Fitting an antibody Fv to a Brevundimonas DUF7662 protein

One arginine stands out on a helix of the target, a DUF7662 domain-containing protein from Brevundimonas. Loops from both chains of the starting antibody Fv meet around this residue, whose long hydrocarbon stem ends in a flat, positively charged tip.

Target sequence: MAKYEPLARYLRRQKAAEVELSFRDIERIVGGLLPKASSDPKWWRAEDAPSALPQQRAFAQAGYVPESQLKAERVRFVRASTRNPTAPDARAD

Starting design: VH: EVQLVQSGAEVKKPGASVKVSCKASGYTFTDYHMHWVRQAPGQGLEWIGYIDPLIGDTTYRRKFQGRVTMTADTSTSTVYMELSSLRSEDTAVYYCARRGDEAVYGFHFAYWGQGTLVTVSS VL: DVQVTQSPSSLSASVGDRVTITCRSSQSSENRIEDKTVSWYLHKPGKAPQLLIYELSTRASGVPDRFSGSGSGTDFTLTISSLQPEDFATYYCQQFLDDTLTFGQGTKVEIK

All structures and outcomes here are computed predictions, and none is a laboratory measurement. Binder residues carry H: for the heavy chain or L: for the light chain and are numbered sequentially along each, while target residues, such as that arginine, R28, have no prefix. Each mutant is made from and compared with the current lead, initially the starting design.

Problem. What happens when H:Y50S replaces a tyrosine in CDR-H2 with serine?

Solution. The mutant is a poorer predicted binder. H:Y50 rests against G32 and hydrogen-bonds to the backbone of L33, whereas the serine version cannot be placed reliably. Serine keeps a hydroxyl but probably lacks the reach to do either job.

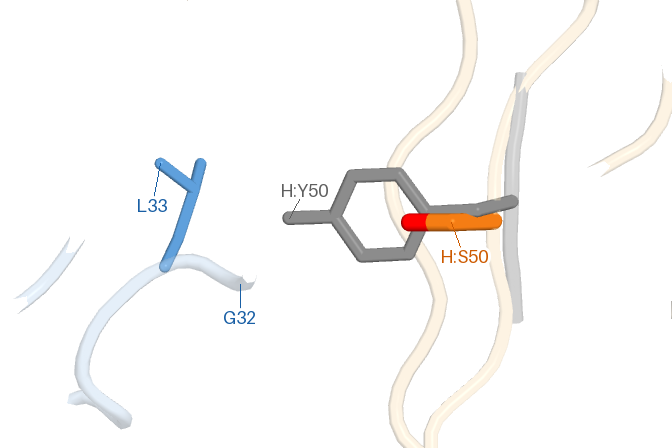
H:Y50S beside G32 and L33, with the old side chain in gray, the new one in orange and target residues in blue. Only one of the repeated predictions is pictured each time, with dashes for its possible hydrogen bonds; the description keeps to bonds found in a majority of the models.

Problem. How does H:F107A, phenylalanine to alanine in CDR-H3, compare?

Solution. It is a poorer predicted binder. The ring covers R28, G31 and G32, and without it the modelled arrangement is uncertain. Glycines leave their backbone exposed to a flat partner, a role that a methyl group is likely too small to fill.

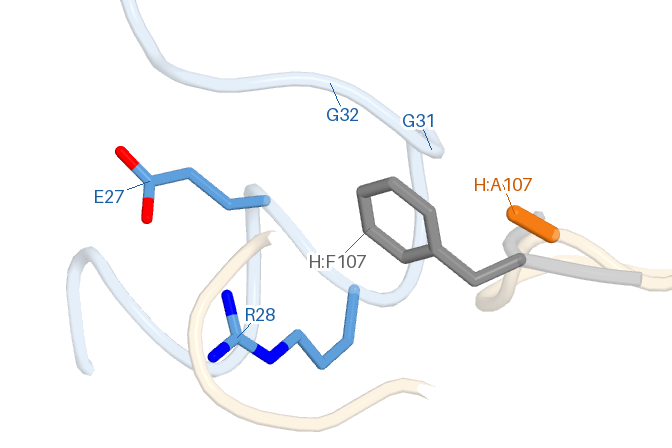
H:F107A overlaid on the earlier design's pose, near R28, G31 and G32.

Problem. L:I33Y puts a tyrosine into CDR-L1. What is the effect?

Solution. The result is a poorer predicted binder. L:I33 fits against D25 and R28, but no dependable contacts emerge for tyrosine. The longer, rigid ring may be hard to accommodate against this helix.

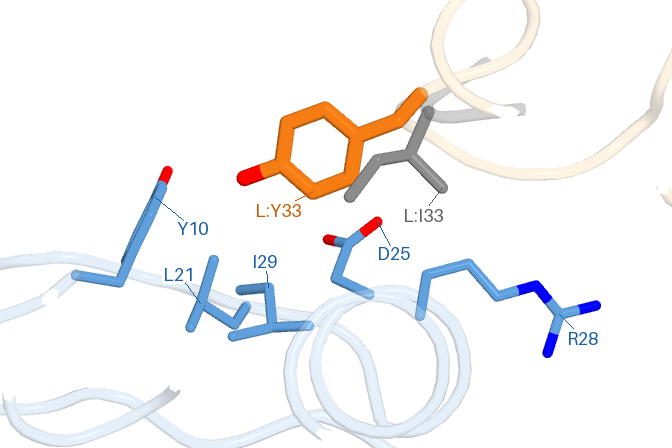
L:I33Y laid onto the earlier design's pose, with Y10, D25, R28 and I29.

Problem. What does an arginine in CDR-H3, H:F107R, do?

Solution. This mutant is a poorer predicted binder, with no trustworthy pose to replace the ring's packing on R28, G31 and G32. Positive charge near R28 may be unwelcome, though the alanine result suggests that losing the ring is itself costly.

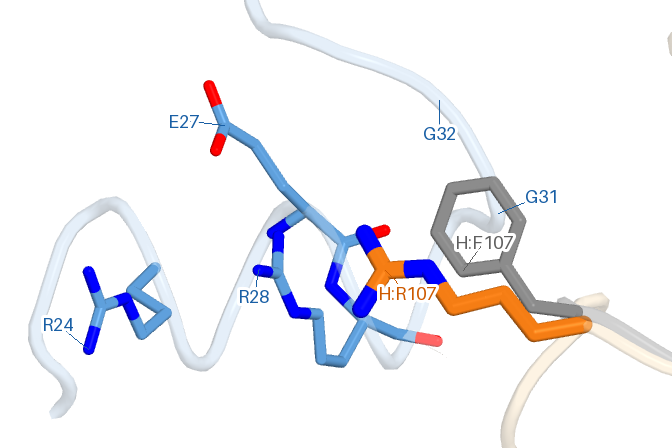
H:F107R superimposed on the earlier design's pose, near R24, R28, G31 and G32.

Problem. In CDR-L3, L:F96L exchanges phenylalanine for leucine. How does it fare?

Solution. Leucine gives a poorer predicted binder. L:F96 lies against R28, while the mutant's placement is unresolved. An aromatic face can pair favorably with arginine, which may be why hydrophobicity alone falls short.

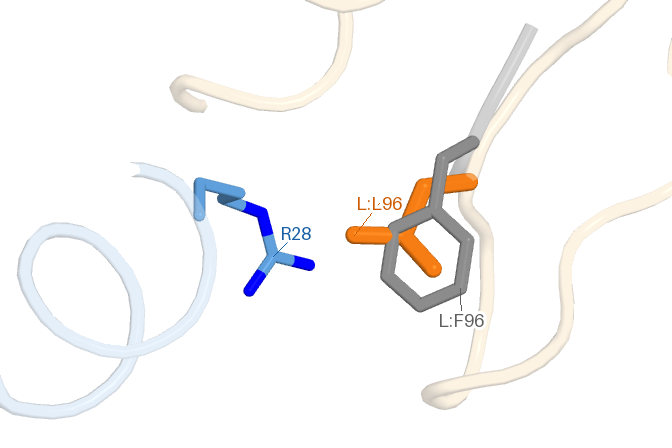
L:F96L next to R28.

Problem. H:V104L lengthens a CDR-H3 side chain by one carbon. Does it matter?

Solution. Yes, the mutant is a poorer predicted binder. Valine nestles against Y10, and the leucine version has no well-defined pose. The space beside Y10 plausibly suits a more compact shape.

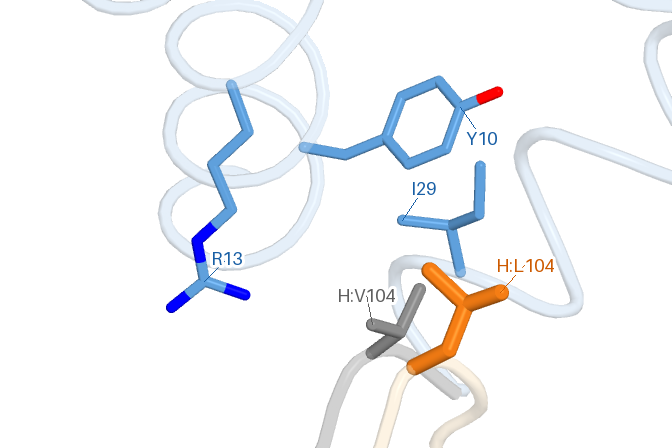
H:V104L with Y10, R13 and I29.

Problem. What follows from H:D57M, aspartate to methionine in CDR-H2?

Solution. The design becomes a poorer predicted binder. H:D57 only grazes P35, and methionine cannot be positioned with confidence. So faint a contact does not explain the decline.

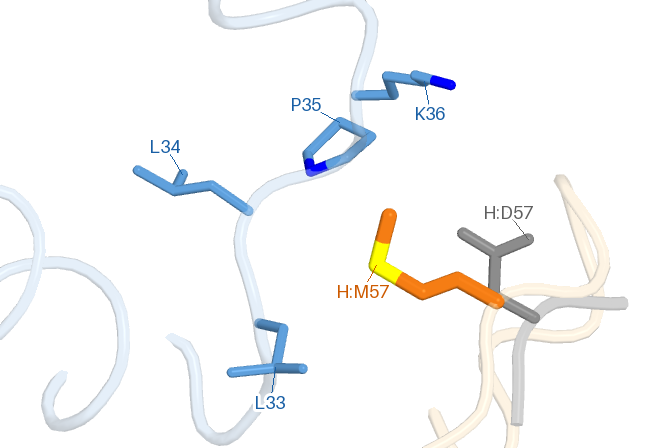
H:D57M near L33, L34, P35 and K36.

Problem. L:T37I turns a CDR-L1 threonine into isoleucine. What is the outcome?

Solution. This is a far better predicted binder and becomes the current lead. Threonine makes no consistent contact with the target, whereas isoleucine packs against R28. Replacing the hydroxyl with a larger nonpolar group probably completes the enclosure of the arginine, outweighing the loss of packing between H:D52 and K3.

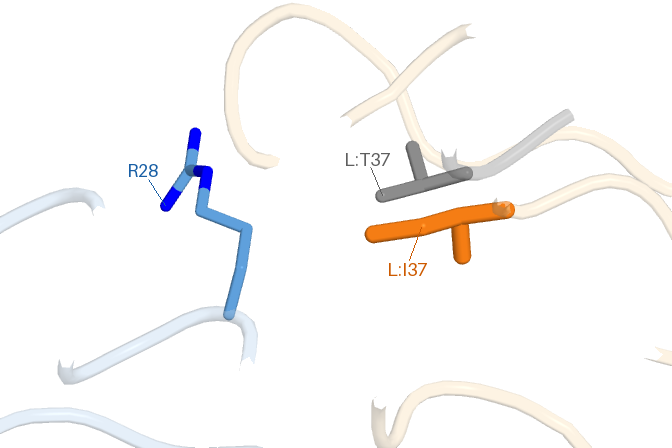
L:T37I beside R28.

Problem. One position earlier, L:K36Y replaces lysine with tyrosine. How does that compare?

Solution. It is a far poorer predicted binder than the current lead. The lysine has no lasting target contact, and the mutant's pose is uncertain, so the contacts leave this result unexplained.

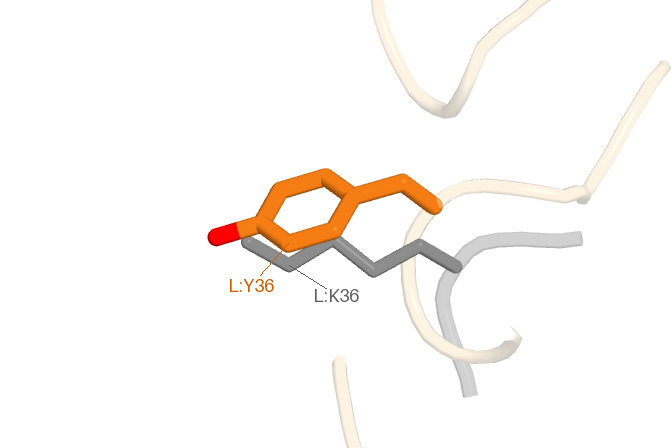
L:K36Y, with no target residue close enough to be drawn.

Problem. What if H:G106Y gives a CDR-H3 glycine an aromatic side chain?

Solution. A far poorer predicted binder results. H:G106 forms a backbone-to-backbone hydrogen bond with R28, and no convincing pose is found with tyrosine. Such a close approach may depend on glycine's small size or backbone flexibility.

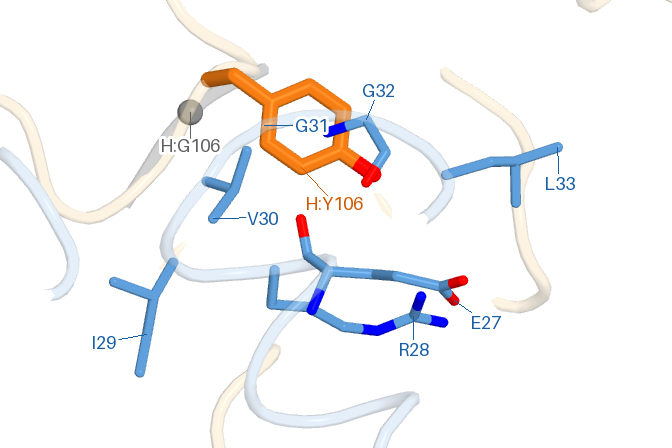
H:G106Y overlaid on the earlier design's pose, along the target stretch from E27 to L33.

Problem. H:R99M removes a positive charge from CDR-H3. Which way does the prediction move?

Solution. The mutant is a far poorer predicted binder. Although H:R99 sits near the like-charged R9, it also packs against P6 and hydrogen-bonds to the backbone of I29 and V30. Methionine, whose placement is unclear, has no side-chain donor for those bonds, and their loss likely outweighs any relief from repulsion.

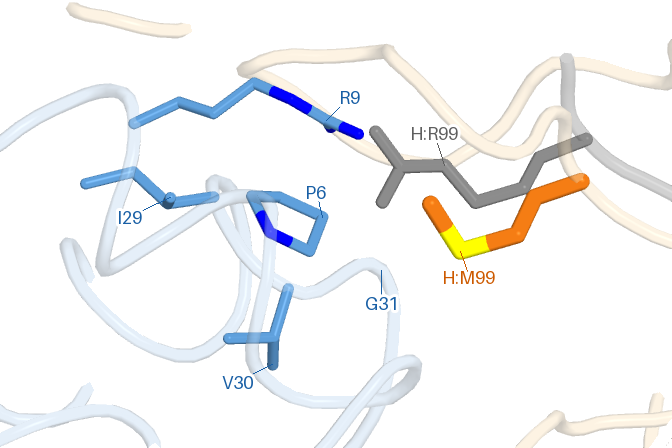
H:R99M among P6, R9, I29 and V30.

Problem. What comes of H:L54D, which swaps a CDR-H2 leucine for aspartate?

Solution. It yields a better predicted binder, so the current lead is now L:T37I+H:L54D. Leucine merely brushes K3, while aspartate packs against it and forms a salt bridge. A carboxylate appears to suit this lysine better than a hydrocarbon does.

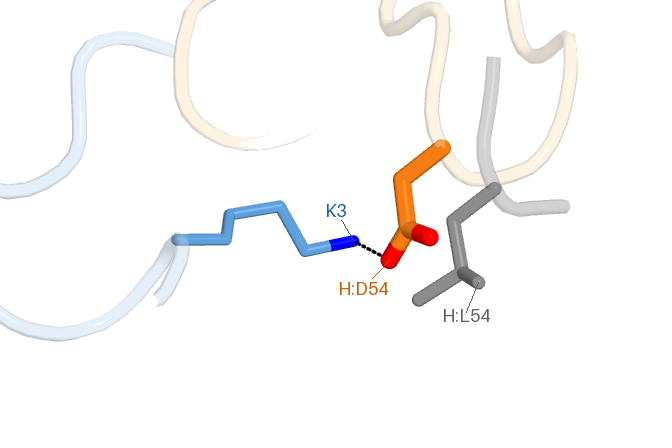
H:L54D next to K3.

Problem. H:V104T changes valine to the similarly shaped threonine in CDR-H3. What happens?

Solution. Threonine makes this a far poorer predicted binder. Valine's contact with Y10 gives way to an unreliable pose, perhaps because a hydroxyl is costly to bury there. Together with the leucine result, this suggests that both size and nonpolar character matter.

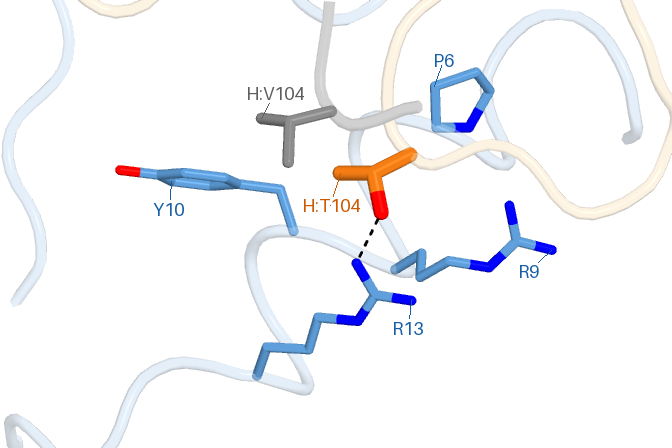
H:V104T with P6, R9, Y10 and R13.

Problem. How does the design respond to L:D99T, aspartate to threonine in CDR-L3?

Solution. It becomes a far poorer predicted binder. L:D99, near the like-charged E27 in the starting design, forms salt bridges with R24 and R28 in the current lead. Threonine holds no steady contact, and the packing of H:H33 on G32 and of H:D54 on K3 also disappears. The charge seems to help seat the whole Fv.

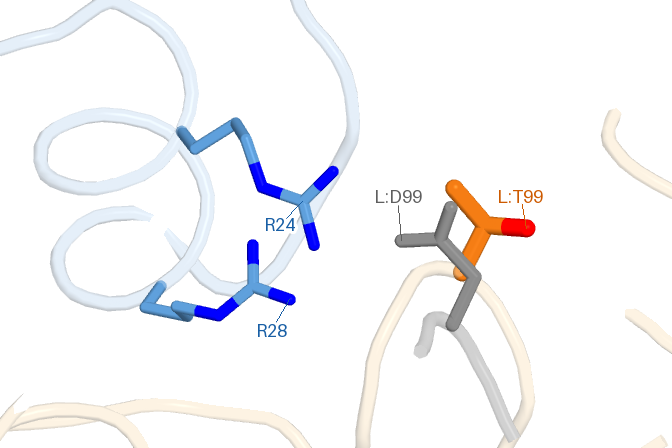
L:D99T beside R24 and R28.

Problem. And what of glutamate at that position, L:D99E?

Solution. The mutant is an about equally good predicted binder, and the current lead stays. Glutamate preserves the salt bridges to R24 and R28, although H:D54 stops packing on K3 and H:D101 loses its backbone hydrogen bond to R9. Charge apparently counts for more here than exact length.

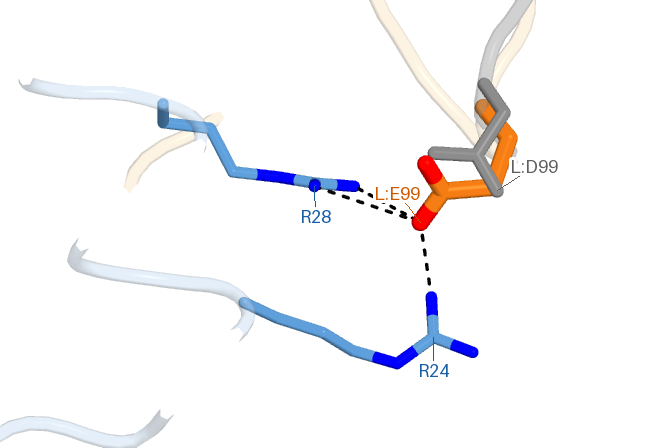
L:D99E beside R24 and R28.

Problem. L:F96I places isoleucine in CDR-L3. How does this mutant fare?

Solution. It is a far poorer predicted binder. Isoleucine still touches R28, but H:H33 loses its packing on G32, and H:D54 loses both its packing and its salt bridge with K3. With leucine also unfavorable, the ring may be needed to hold R28 in a way that aligns the rest of the interface.

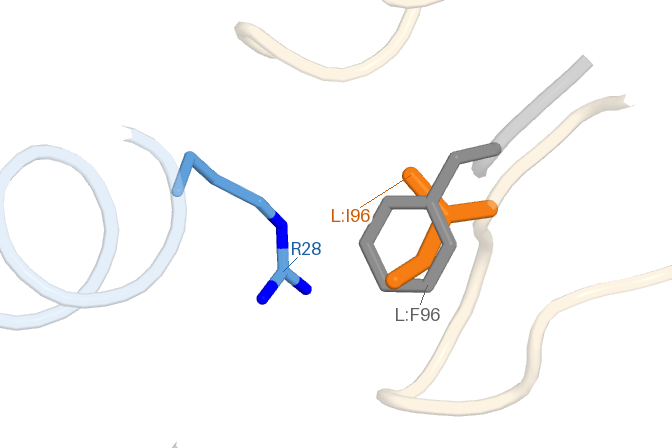
L:F96I next to R28.

Problem. In CDR-H1, H:H33F trades histidine for phenylalanine. What is the effect?

Solution. Phenylalanine gives a better predicted binder, which takes over as the current lead. Histidine lies against G31 and G32, and the new ring keeps those contacts while reaching V30 as well. A larger, less polar face probably covers this stretch more fully.

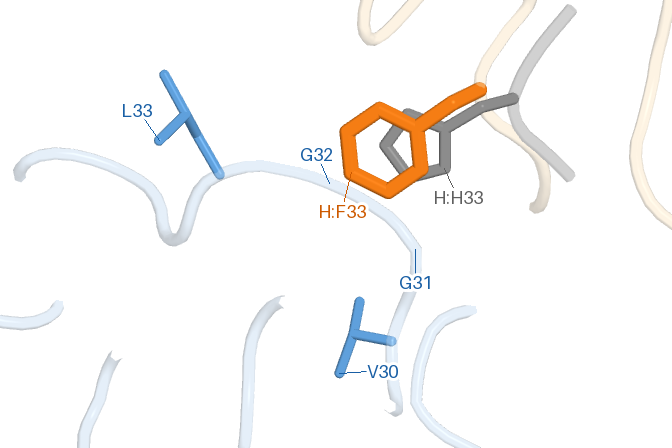
H:H33F with V30, G31, G32 and L33.

The best design of the series is L:T37I+H:L54D+H:H33F, a far better predicted binder than the start, with a confidently modelled interface.

Final design: VH: EVQLVQSGAEVKKPGASVKVSCKASGYTFTDYFMHWVRQAPGQGLEWIGYIDPDIGDTTYRRKFQGRVTMTADTSTSTVYMELSSLRSEDTAVYYCARRGDEAVYGFHFAYWGQGTLVTVSS VL: DVQVTQSPSSLSASVGDRVTITCRSSQSSENRIEDKIVSWYLHKPGKAPQLLIYELSTRASGVPDRFSGSGSGTDFTLTISSLQPEDFATYYCQQFLDDTLTFGQGTKVEIK

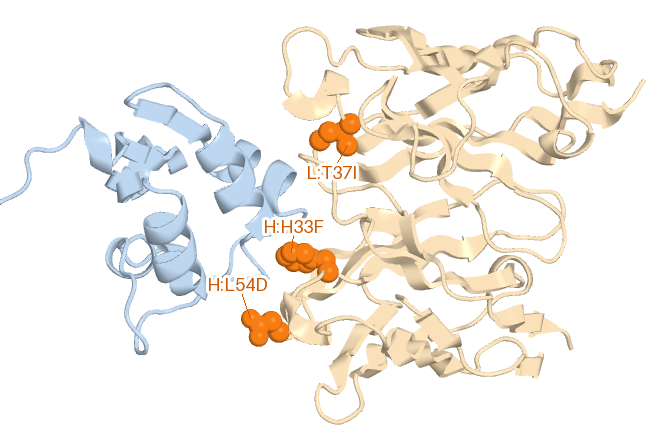
The whole final complex, with the target in pale blue, the binder in pale orange and side chains that differ from the start as orange spheres.

For this target, the predictions favor a binder that surrounds R28. That means aromatic rings at H:Y105, H:F107 and L:F96, branched nonpolar side chains at L:I33 and L:I37, and a glycine, H:G106, where the backbones meet. Acids at L:E34 and L:D99 pair with both R24 and R28, and glutamate serves about as well at the latter position.

Beyond the arginine, they favor flat rings, H:F33 and H:Y50, over the glycine-containing loop, and carboxylates, H:D52 and H:D54, beside K3. H:R99 supplies hydrogen bonds to the backbone of I29 and V30, while Y10 is best met by the small, nonpolar H:V104.

The predictions argue against removing the interface rings, neutralizing L:D99 or H:R99, making H:V104 polar, or adding bulk at L:I33, H:V104 or H:G106. They also favor keeping H:D57 and L:K36, since a position with little or no target contact is not necessarily free to change.